# Side-chain substitutions in an antibody against an HI0074 family protein

A tyrosine, flanked by charged side chains, lies on the helical face of the target, a bacterial nucleotidyltransferase substrate binding protein of the HI0074 family. An antibody Fv directed at this face was varied one candidate at a time, each compared with the best so far, called the working design. All structures and changes in binding were computed, and none was measured.

Target: MLELTSLEKALSSLEQAIVRSQREPMDEEVRDSVIQRFEYSYELSWKMLKRQLEIDSPTPVSIDAMGFKEMIRESAERGLINNPESWFEYRRQRNMTSHAYNEAKAKQVYKTALVFIQDAKTLLQNLKQRNV

Starting design: VH: QVQLVQSGAEVKKPGASVKVSCKAFGYTSTPGVIHWVRQAPGQGLEWVGWIIIVIAFTNYAQKFQGRVTMTRDTSISTAYMELSRLRSDDTAVYYCARSVSYRSPLEIWGQGTMVTVSS VL: DIQMTQSPSSVSASVGDRVTIACRASESEDSSVNWYQQRPGKAPQLLIYAASRLQSGVPSRFSGSGSGTDFTLTINSLQPEDFATYYCQQGDFFNYTFGGGTKLEIK

In silico complex, binder last:
Amino acid sequence: MLELTSLEKALSSLEQAIVRSQREPMDEEVRDSVIQRFEYSYELSWKMLKRQLEIDSPTPVSIDAMGFKEMIRESAERGLINNPESWFEYRRQRNMTSHAYNEAKAKQVYKTALVFIQDAKTLLQNLKQRNV
Amino acid sequence: QVQLVQSGAEVKKPGASVKVSCKAFGYTSTPGVIHWVRQAPGQGLEWVGWIIIVIAFTNYAQKFQGRVTMTRDTSISTAYMELSRLRSDDTAVYYCARSVSYRSPLEIWGQGTMVTVSS
Amino acid sequence: DIQMTQSPSSVSASVGDRVTIACRASESEDSSVNWYQQRPGKAPQLLIYAASRLQSGVPSRFSGSGSGTDFTLTINSLQPEDFATYYCQQGDFFNYTFGGGTKLEIK
Repeated sequence: MLELTSLEKALSSLEQAIVRSQREPMDEEVRDSVIQRFEYSYELSWKMLKRQLEIDSPTPVSIDAMGFKEMIRESAERGLINNPESWFEYRRQRNMTSHAYNEAKAKQVYKTALVFIQDAKTLLQNLKQRNV
Repeated sequence: QVQLVQSGAEVKKPGASVKVSCKAFGYTSTPGVIHWVRQAPGQGLEWVGWIIIVIAFTNYAQKFQGRVTMTRDTSISTAYMELSRLRSDDTAVYYCARSVSYRSPLEIWGQGTMVTVSS
Repeated sequence: DIQMTQSPSSVSASVGDRVTIACRASESEDSSVNWYQQRPGKAPQLLIYAASRLQSGVPSRFSGSGSGTDFTLTINSLQPEDFATYYCQQGDFFNYTFGGGTKLEIK
């Protein structure tokens, strides 16, 4: 059975930061907080998704051998996520945060976080249904 | 620029605990991630774990699971590492280091804290 | 756990020499390998990040290269201050590790 408390808390924290950022759109520190919470929420979503595939698979070792794109497509086929292409974009945007980046990059990642929260909440709901 | 200043040297007996502090000074746009890295005399660097300051989320090296606790107090810009059930091979200099993100390099290092464990 | 293999463990060289240090990462999906210099009695300092980018203030005689699993640090025309220990490092959200270190000593 999958433990989802960390993902749940991360998504709640991200959602609260998003709400604040929309009230304070000129506050760069609030925006940066959204970006940071997107980063770890993405990582926790990925970890939970991989663990669920391992639980569901008769051969968990085959899940460990999958590359990122293959695992995302498998997840969509199993109904854990809706749109693989969106999840490819989330990883690309997460990768931008590991480099020195400028205002334009920060705005781009921020906009991605606003879309990501919906897909991540859908994933959480699907995971909860599978682990009742 | 951000500077990290660590607490002073500690001498402990086996079985005791130690808590090392790491205080941040200066400007930063985000709190980032504090890593703890140790170095035994004459040895290389060994990663102990990190804490994401915003959410107090921690990740520890397997070797230290169950013996290390990393915390922070954002009101005084200070991170802590507590190591319990000390043994002689825990004798090392313990560094804190900061990165912007968990995937970013360790740009800023504290001066190190010598922890000596002797019977 | 990720493991990094760093070689050589030590090297003796003279001022003016060229030295190459190798690091093999155990996973290649992210190529974010960093290099640190540690002088005796001092904390480590970031030297190179993202495999090949020099940190601010680092002399151009230092260079990094590599991708996938194989990375190198090259020091051209060694100076007296370059005699130190060098570490490679790789990490992601779940795993973080340093190479074993390379001690660069004066011949």

Numbering runs sequentially along each chain and follows no antibody scheme. Antibody residues are marked heavy or light.

In the starting model, heavy I52 of CDR-H2 rested on that tyrosine, target Y40, while heavy V54 lay against target R37 and heavy F57 against target S6 and L44. CDR-H3 reached target E39, E43, R94 and S98. The light chain supplied two phenylalanines and a salt bridge from light E29 to target R91.

## 1. Heavy I55V

Heavy I55V reduced predicted binding. The isoleucine, in CDR-H2, had only grazed target S13, and the valine variant could not be placed reliably. So faint a contact did not explain the cost of losing one methyl group.

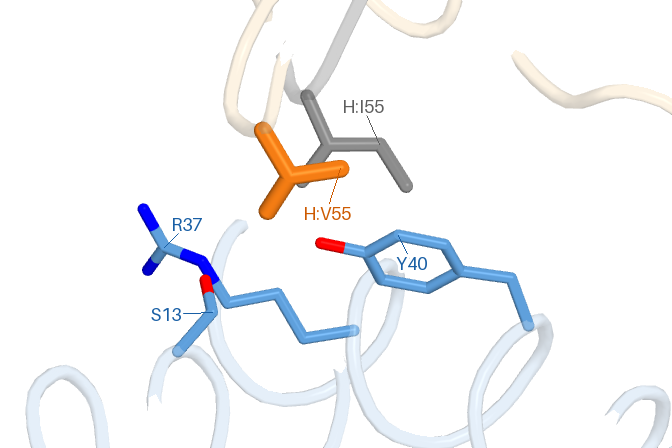
Heavy I55V, with the old side chain in gray, the new one in orange, and target S13, R37 and Y40 in blue. The close-ups each come from a single predicted structure, whose polar contacts are dashed; the text follows the consensus of the predictions, so the two can differ.

## 2. Light F93E

With light F93E, the antibody was predicted to bind more weakly. This CDR-L3 ring had lain against target E43 and L44. No dependable structure emerged for the variant, but glutamate probably gave up nonpolar packing while bringing a negative charge close to another.

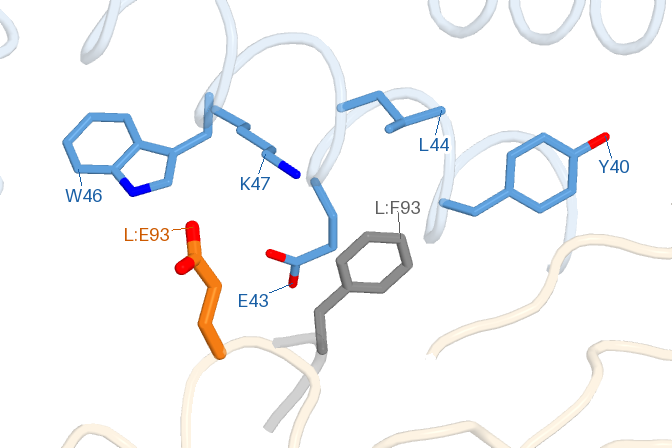
Light F93E, laid onto the earlier design's pose, near target E43, L44 and K47.

## 3. Light F93D

Predicted affinity also decreased with light F93D. The binding geometry was again uncertain. Aspartate carries the same charge as glutamate and has even less surface to offer target L44, so both results suggested that an acid was a poor replacement for the ring.

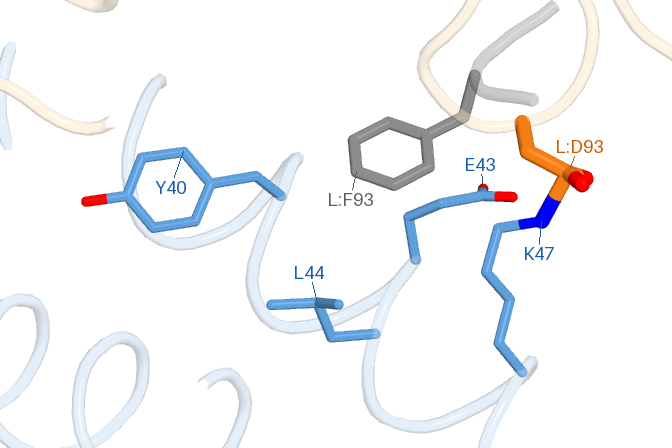
Light F93D with target Y40, E43, L44 and K47.

## 4. Heavy V100I + S101I + Y102N

The predicted effect of heavy V100I + S101I + Y102N, all in CDR-H3, was negative. Heavy V100 had merely brushed target Q36, but heavy S101 had hydrogen-bonded to target E39, and heavy Y102 had packed against target E39 and E43 while hydrogen-bonding to the latter. The candidate gave no trustworthy pose. Removing two hydroxyls and a ring from an acidic patch was a plausible cause, although no single substitution could be blamed.

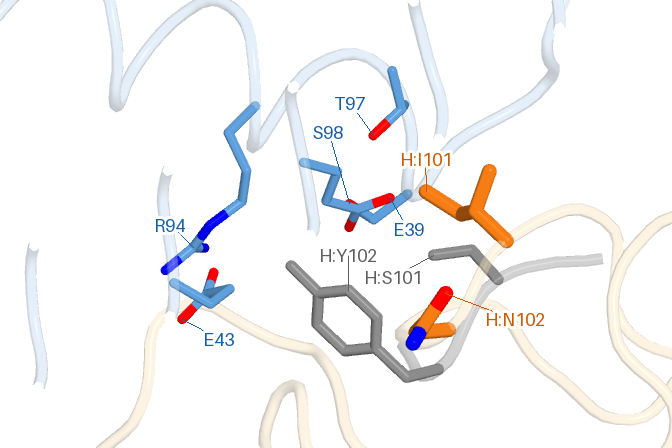
Heavy S101I + Y102N with target E39, E43 and R94.

## 5. Heavy S101D

Heavy S101D was inferior by the score. The serine had formed a hydrogen bond with target E39, whereas ionized aspartate cannot donate one and would repel that carboxylate. This remained an inference, since the new contacts could not be established.

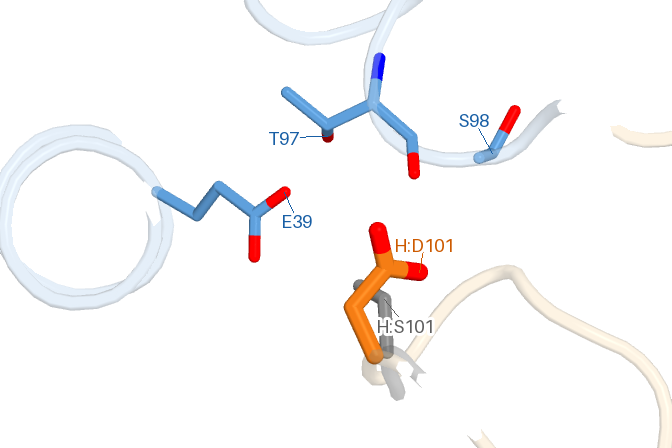
Heavy S101D, superimposed on the earlier design's pose, beside target E39, T97 and S98.

## 6. Heavy R103Y

Predicted binding was reduced by heavy R103Y. Despite lying near the like charge of target R94, this CDR-H3 arginine had hydrogen-bonded to that residue's backbone and to target S98, and had packed against both. The variant found no convincing position. A rigid ring probably could not reproduce the contacts of a long, flexible donor.

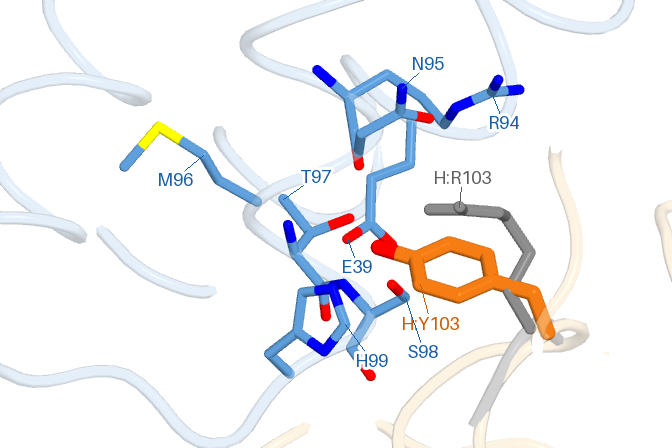
Heavy R103Y, laid onto the earlier design's pose, with target R94, N95, T97 and S98.

## 7. Heavy I55V + heavy R103E + light F93S

The candidate carrying heavy I55V + heavy R103E + light F93S was predicted to bind more weakly. Its interface could not be modelled with confidence. Glutamate might seem a natural partner for target R94, but it lacks the arginine's hydrogen-bond donors. Serine also removed the ring from target E43 and L44, and the valine had already been unfavorable alone, so the charge reversal could not be judged separately.

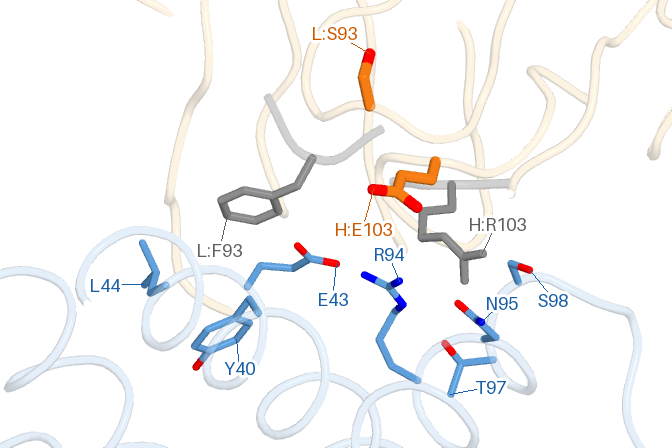
Heavy R103E + light F93S, placed on the earlier design's pose, with target E43, L44, R94 and S98.

## 8. Heavy T30S + S101R + R103K

Heavy T30S + S101R + R103K left predicted binding essentially unchanged. In CDR-H1, heavy T30 had hardly reached target D32, whereas the serine hydrogen-bonded to target Q36. Heavy R101 replaced the original hydrogen bond to target E39 with salt bridges to target D32 and E39, packing against the latter and hydrogen-bonding to target Y101.

Heavy K103 kept the contacts with target S98 but lost the backbone hydrogen bond and packing at target R94, while staying near its positive charge. Heavy Y102 also stopped packing against target E39. Gains and losses may have cancelled, and the starting sequence remained the working design.

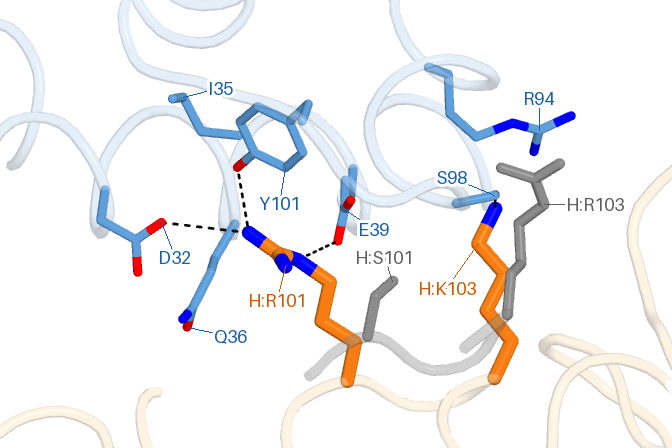
Heavy S101R + R103K with target D32, E39, R94, S98 and Y101.

## 9. Heavy I52F + V100L + R103G

Predicted affinity decreased with heavy I52F + V100L + R103G. No reliable complex was obtained. Glycine removed the side chain that had engaged target R94 and S98, phenylalanine may have crowded target Y40, and leucine altered a marginal contact with target Q36. Their individual effects were not resolved.

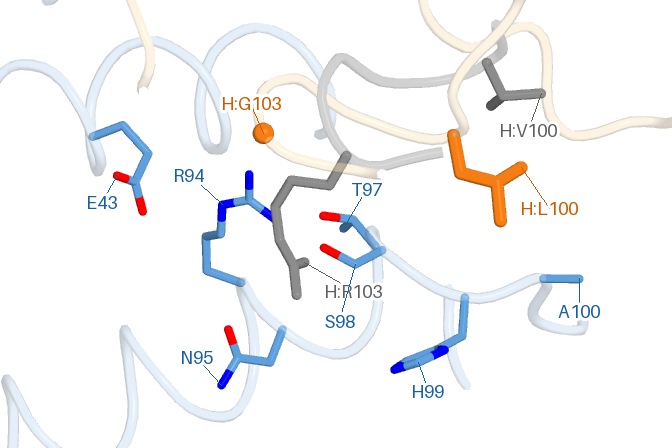
Heavy V100L + R103G with target E43, R94 and S98.

## 10. Heavy S29D + heavy I55V + light D30Q

Heavy S29D + heavy I55V + light D30Q had a negative predicted effect. The original residues had made only glancing contact with target E29, S13 and R91, respectively, and their replacements could not be located with confidence. The valine might have accounted for the result, although adding an acid near a glutamate and removing one near an arginine could also have contributed.

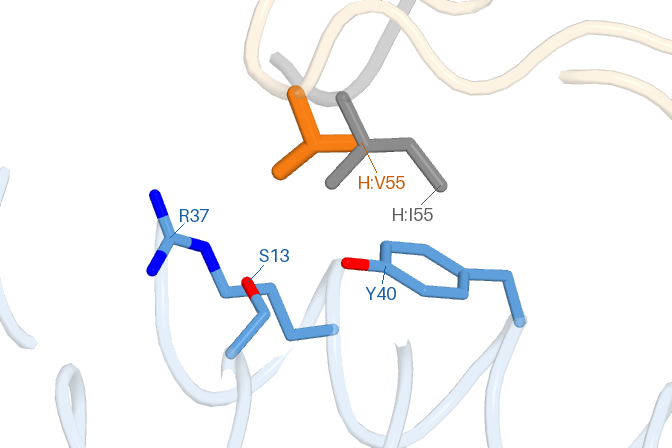
Heavy I55V with target S13, R37 and Y40.

## 11. Heavy P31D

Heavy P31D greatly improved predicted binding. The CDR-H1 proline had made no consistent contact. Aspartate formed a salt bridge with target R37, hydrogen-bonded to target S33 and packed against target S33 and Q36. Elsewhere, heavy I55 settled against target K9.

The short carboxylate apparently suited this basic, polar patch, and it displaced no established side-chain contact. Releasing proline's backbone constraint may also have helped. This candidate became the working design.

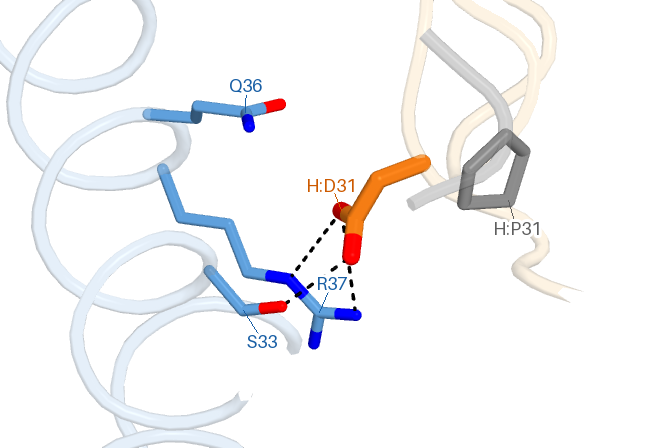
Heavy P31D, with the old binder laid onto the new pose, beside target S33, Q36 and R37.

## 12. Heavy F57Y

With heavy F57Y added, the antibody was predicted to bind more tightly. Tyrosine preserved the ring's packing against target S6 and L44 and added a hydrogen bond to target K47, the likely source of the gain. Heavy V54 regained its packing against target R37, while light F94 lost its packing against target K47. The substitution was carried forward.

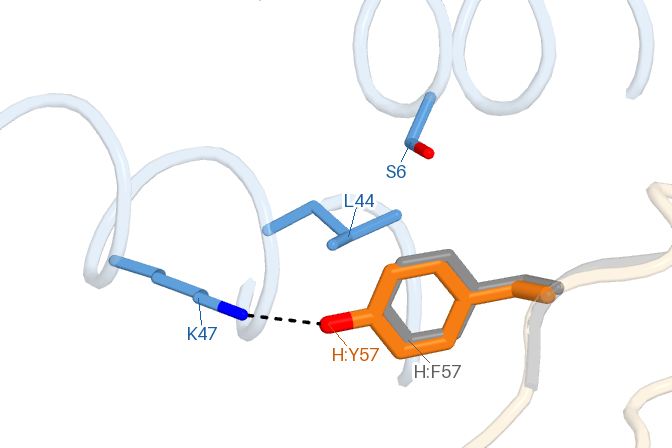
Heavy F57Y with target S6, L44 and K47.

## 13. Heavy V54E

Predicted affinity stayed about level with heavy V54E. Glutamate exchanged the valine's packing against target R37 for a salt bridge to it and a hydrogen bond to target S13. The lost packing and the cost of desolvating a charge may have offset the new bonds. The working design kept its valine.

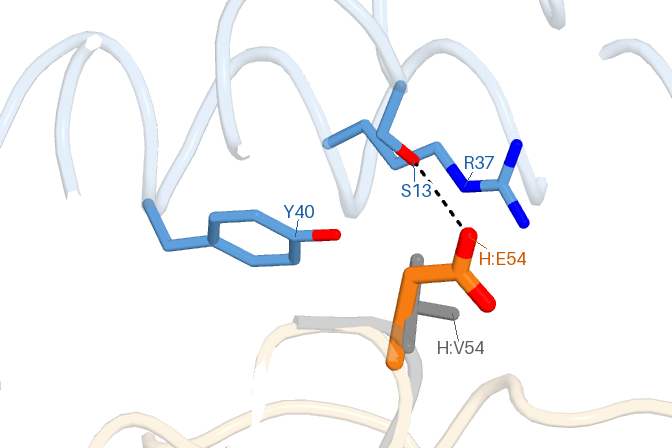
Heavy V54E with target S13, R37 and Y40.

## 14. Heavy G32Y + heavy V54E + light F94H

Heavy G32Y + heavy V54E + light F94H increased predicted affinity. Heavy E54 again bonded to target S13 and R37, and this time also packed against the arginine. Heavy Y32, like the glycine before it, only skimmed target Q36. Light F94 had lightly touched target E43, W46 and K47, whereas histidine made no lasting contact, and the salt bridge from light E29 to target R91 disappeared.

Because heavy V54E alone had been neutral, the gain seemed to require at least one of its companions, although their contacts did not show why. All three substitutions were kept.

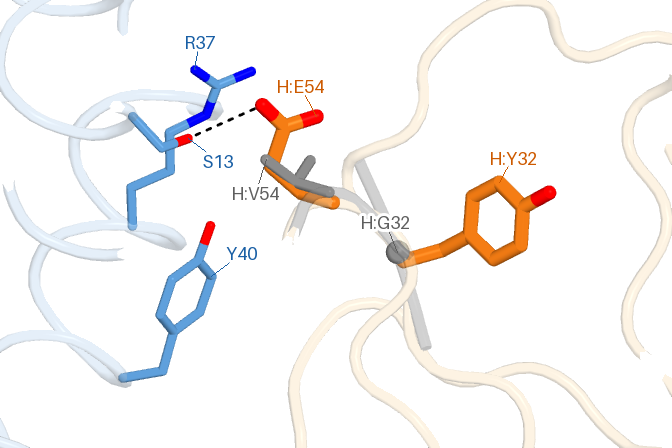
Heavy G32Y + V54E with target S13, R37 and Y40.

## The resulting design

Candidate 14 was the best overall, with a confidently modelled interface and predicted binding far above that of the start. It carried heavy P31D + G32Y + V54E + F57Y and light F94H.

Final design: VH: QVQLVQSGAEVKKPGASVKVSCKAFGYTSTDYVIHWVRQAPGQGLEWVGWIIIEIAYTNYAQKFQGRVTMTRDTSISTAYMELSRLRSDDTAVYYCARSVSYRSPLEIWGQGTMVTVSS VL: DIQMTQSPSSVSASVGDRVTIACRASESEDSSVNWYQQRPGKAPQLLIYAASRLQSGVPSRFSGSGSGTDFTLTINSLQPEDFATYYCQQGDFHNYTFGGGTKLEIK

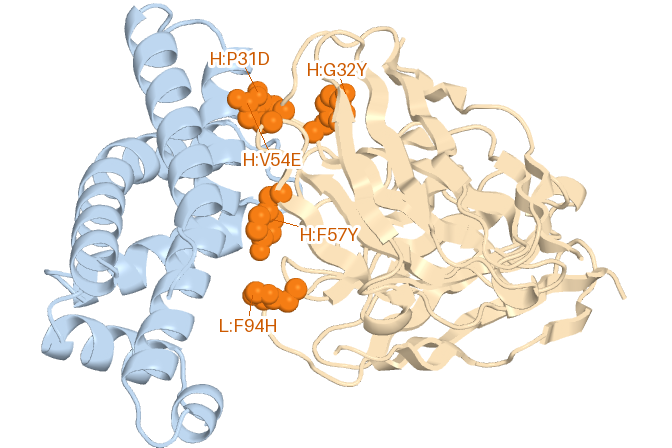
The final complex, with the target in pale blue, the antibody in pale orange and side chains that differ from the start as orange spheres.

## What this target wants from a binder

The predictions favored acidic side chains facing target R37, above all aspartate at heavy 31. Glutamate at heavy 54 was favored only as part of a combination. In the final model, light D30 likewise paired with target R91 and R94.

Around target Y40 and L44, the favored side chains were nonpolar or aromatic: heavy I52, heavy I55, light F93 and heavy Y57, whose hydroxyl could also reach target K47. Target E39 and E43 were matched by the hydrogen-bond donors heavy S101 and Y102, and the backbone of target R94 by heavy R103.

The predictions argued against acids at light 93 or heavy 101, where the target was already acidic, against shortening heavy I55 to valine, and against tyrosine at heavy 103. The clearest predicted gains came from adding a polar bond while preserving the packing already present at that position.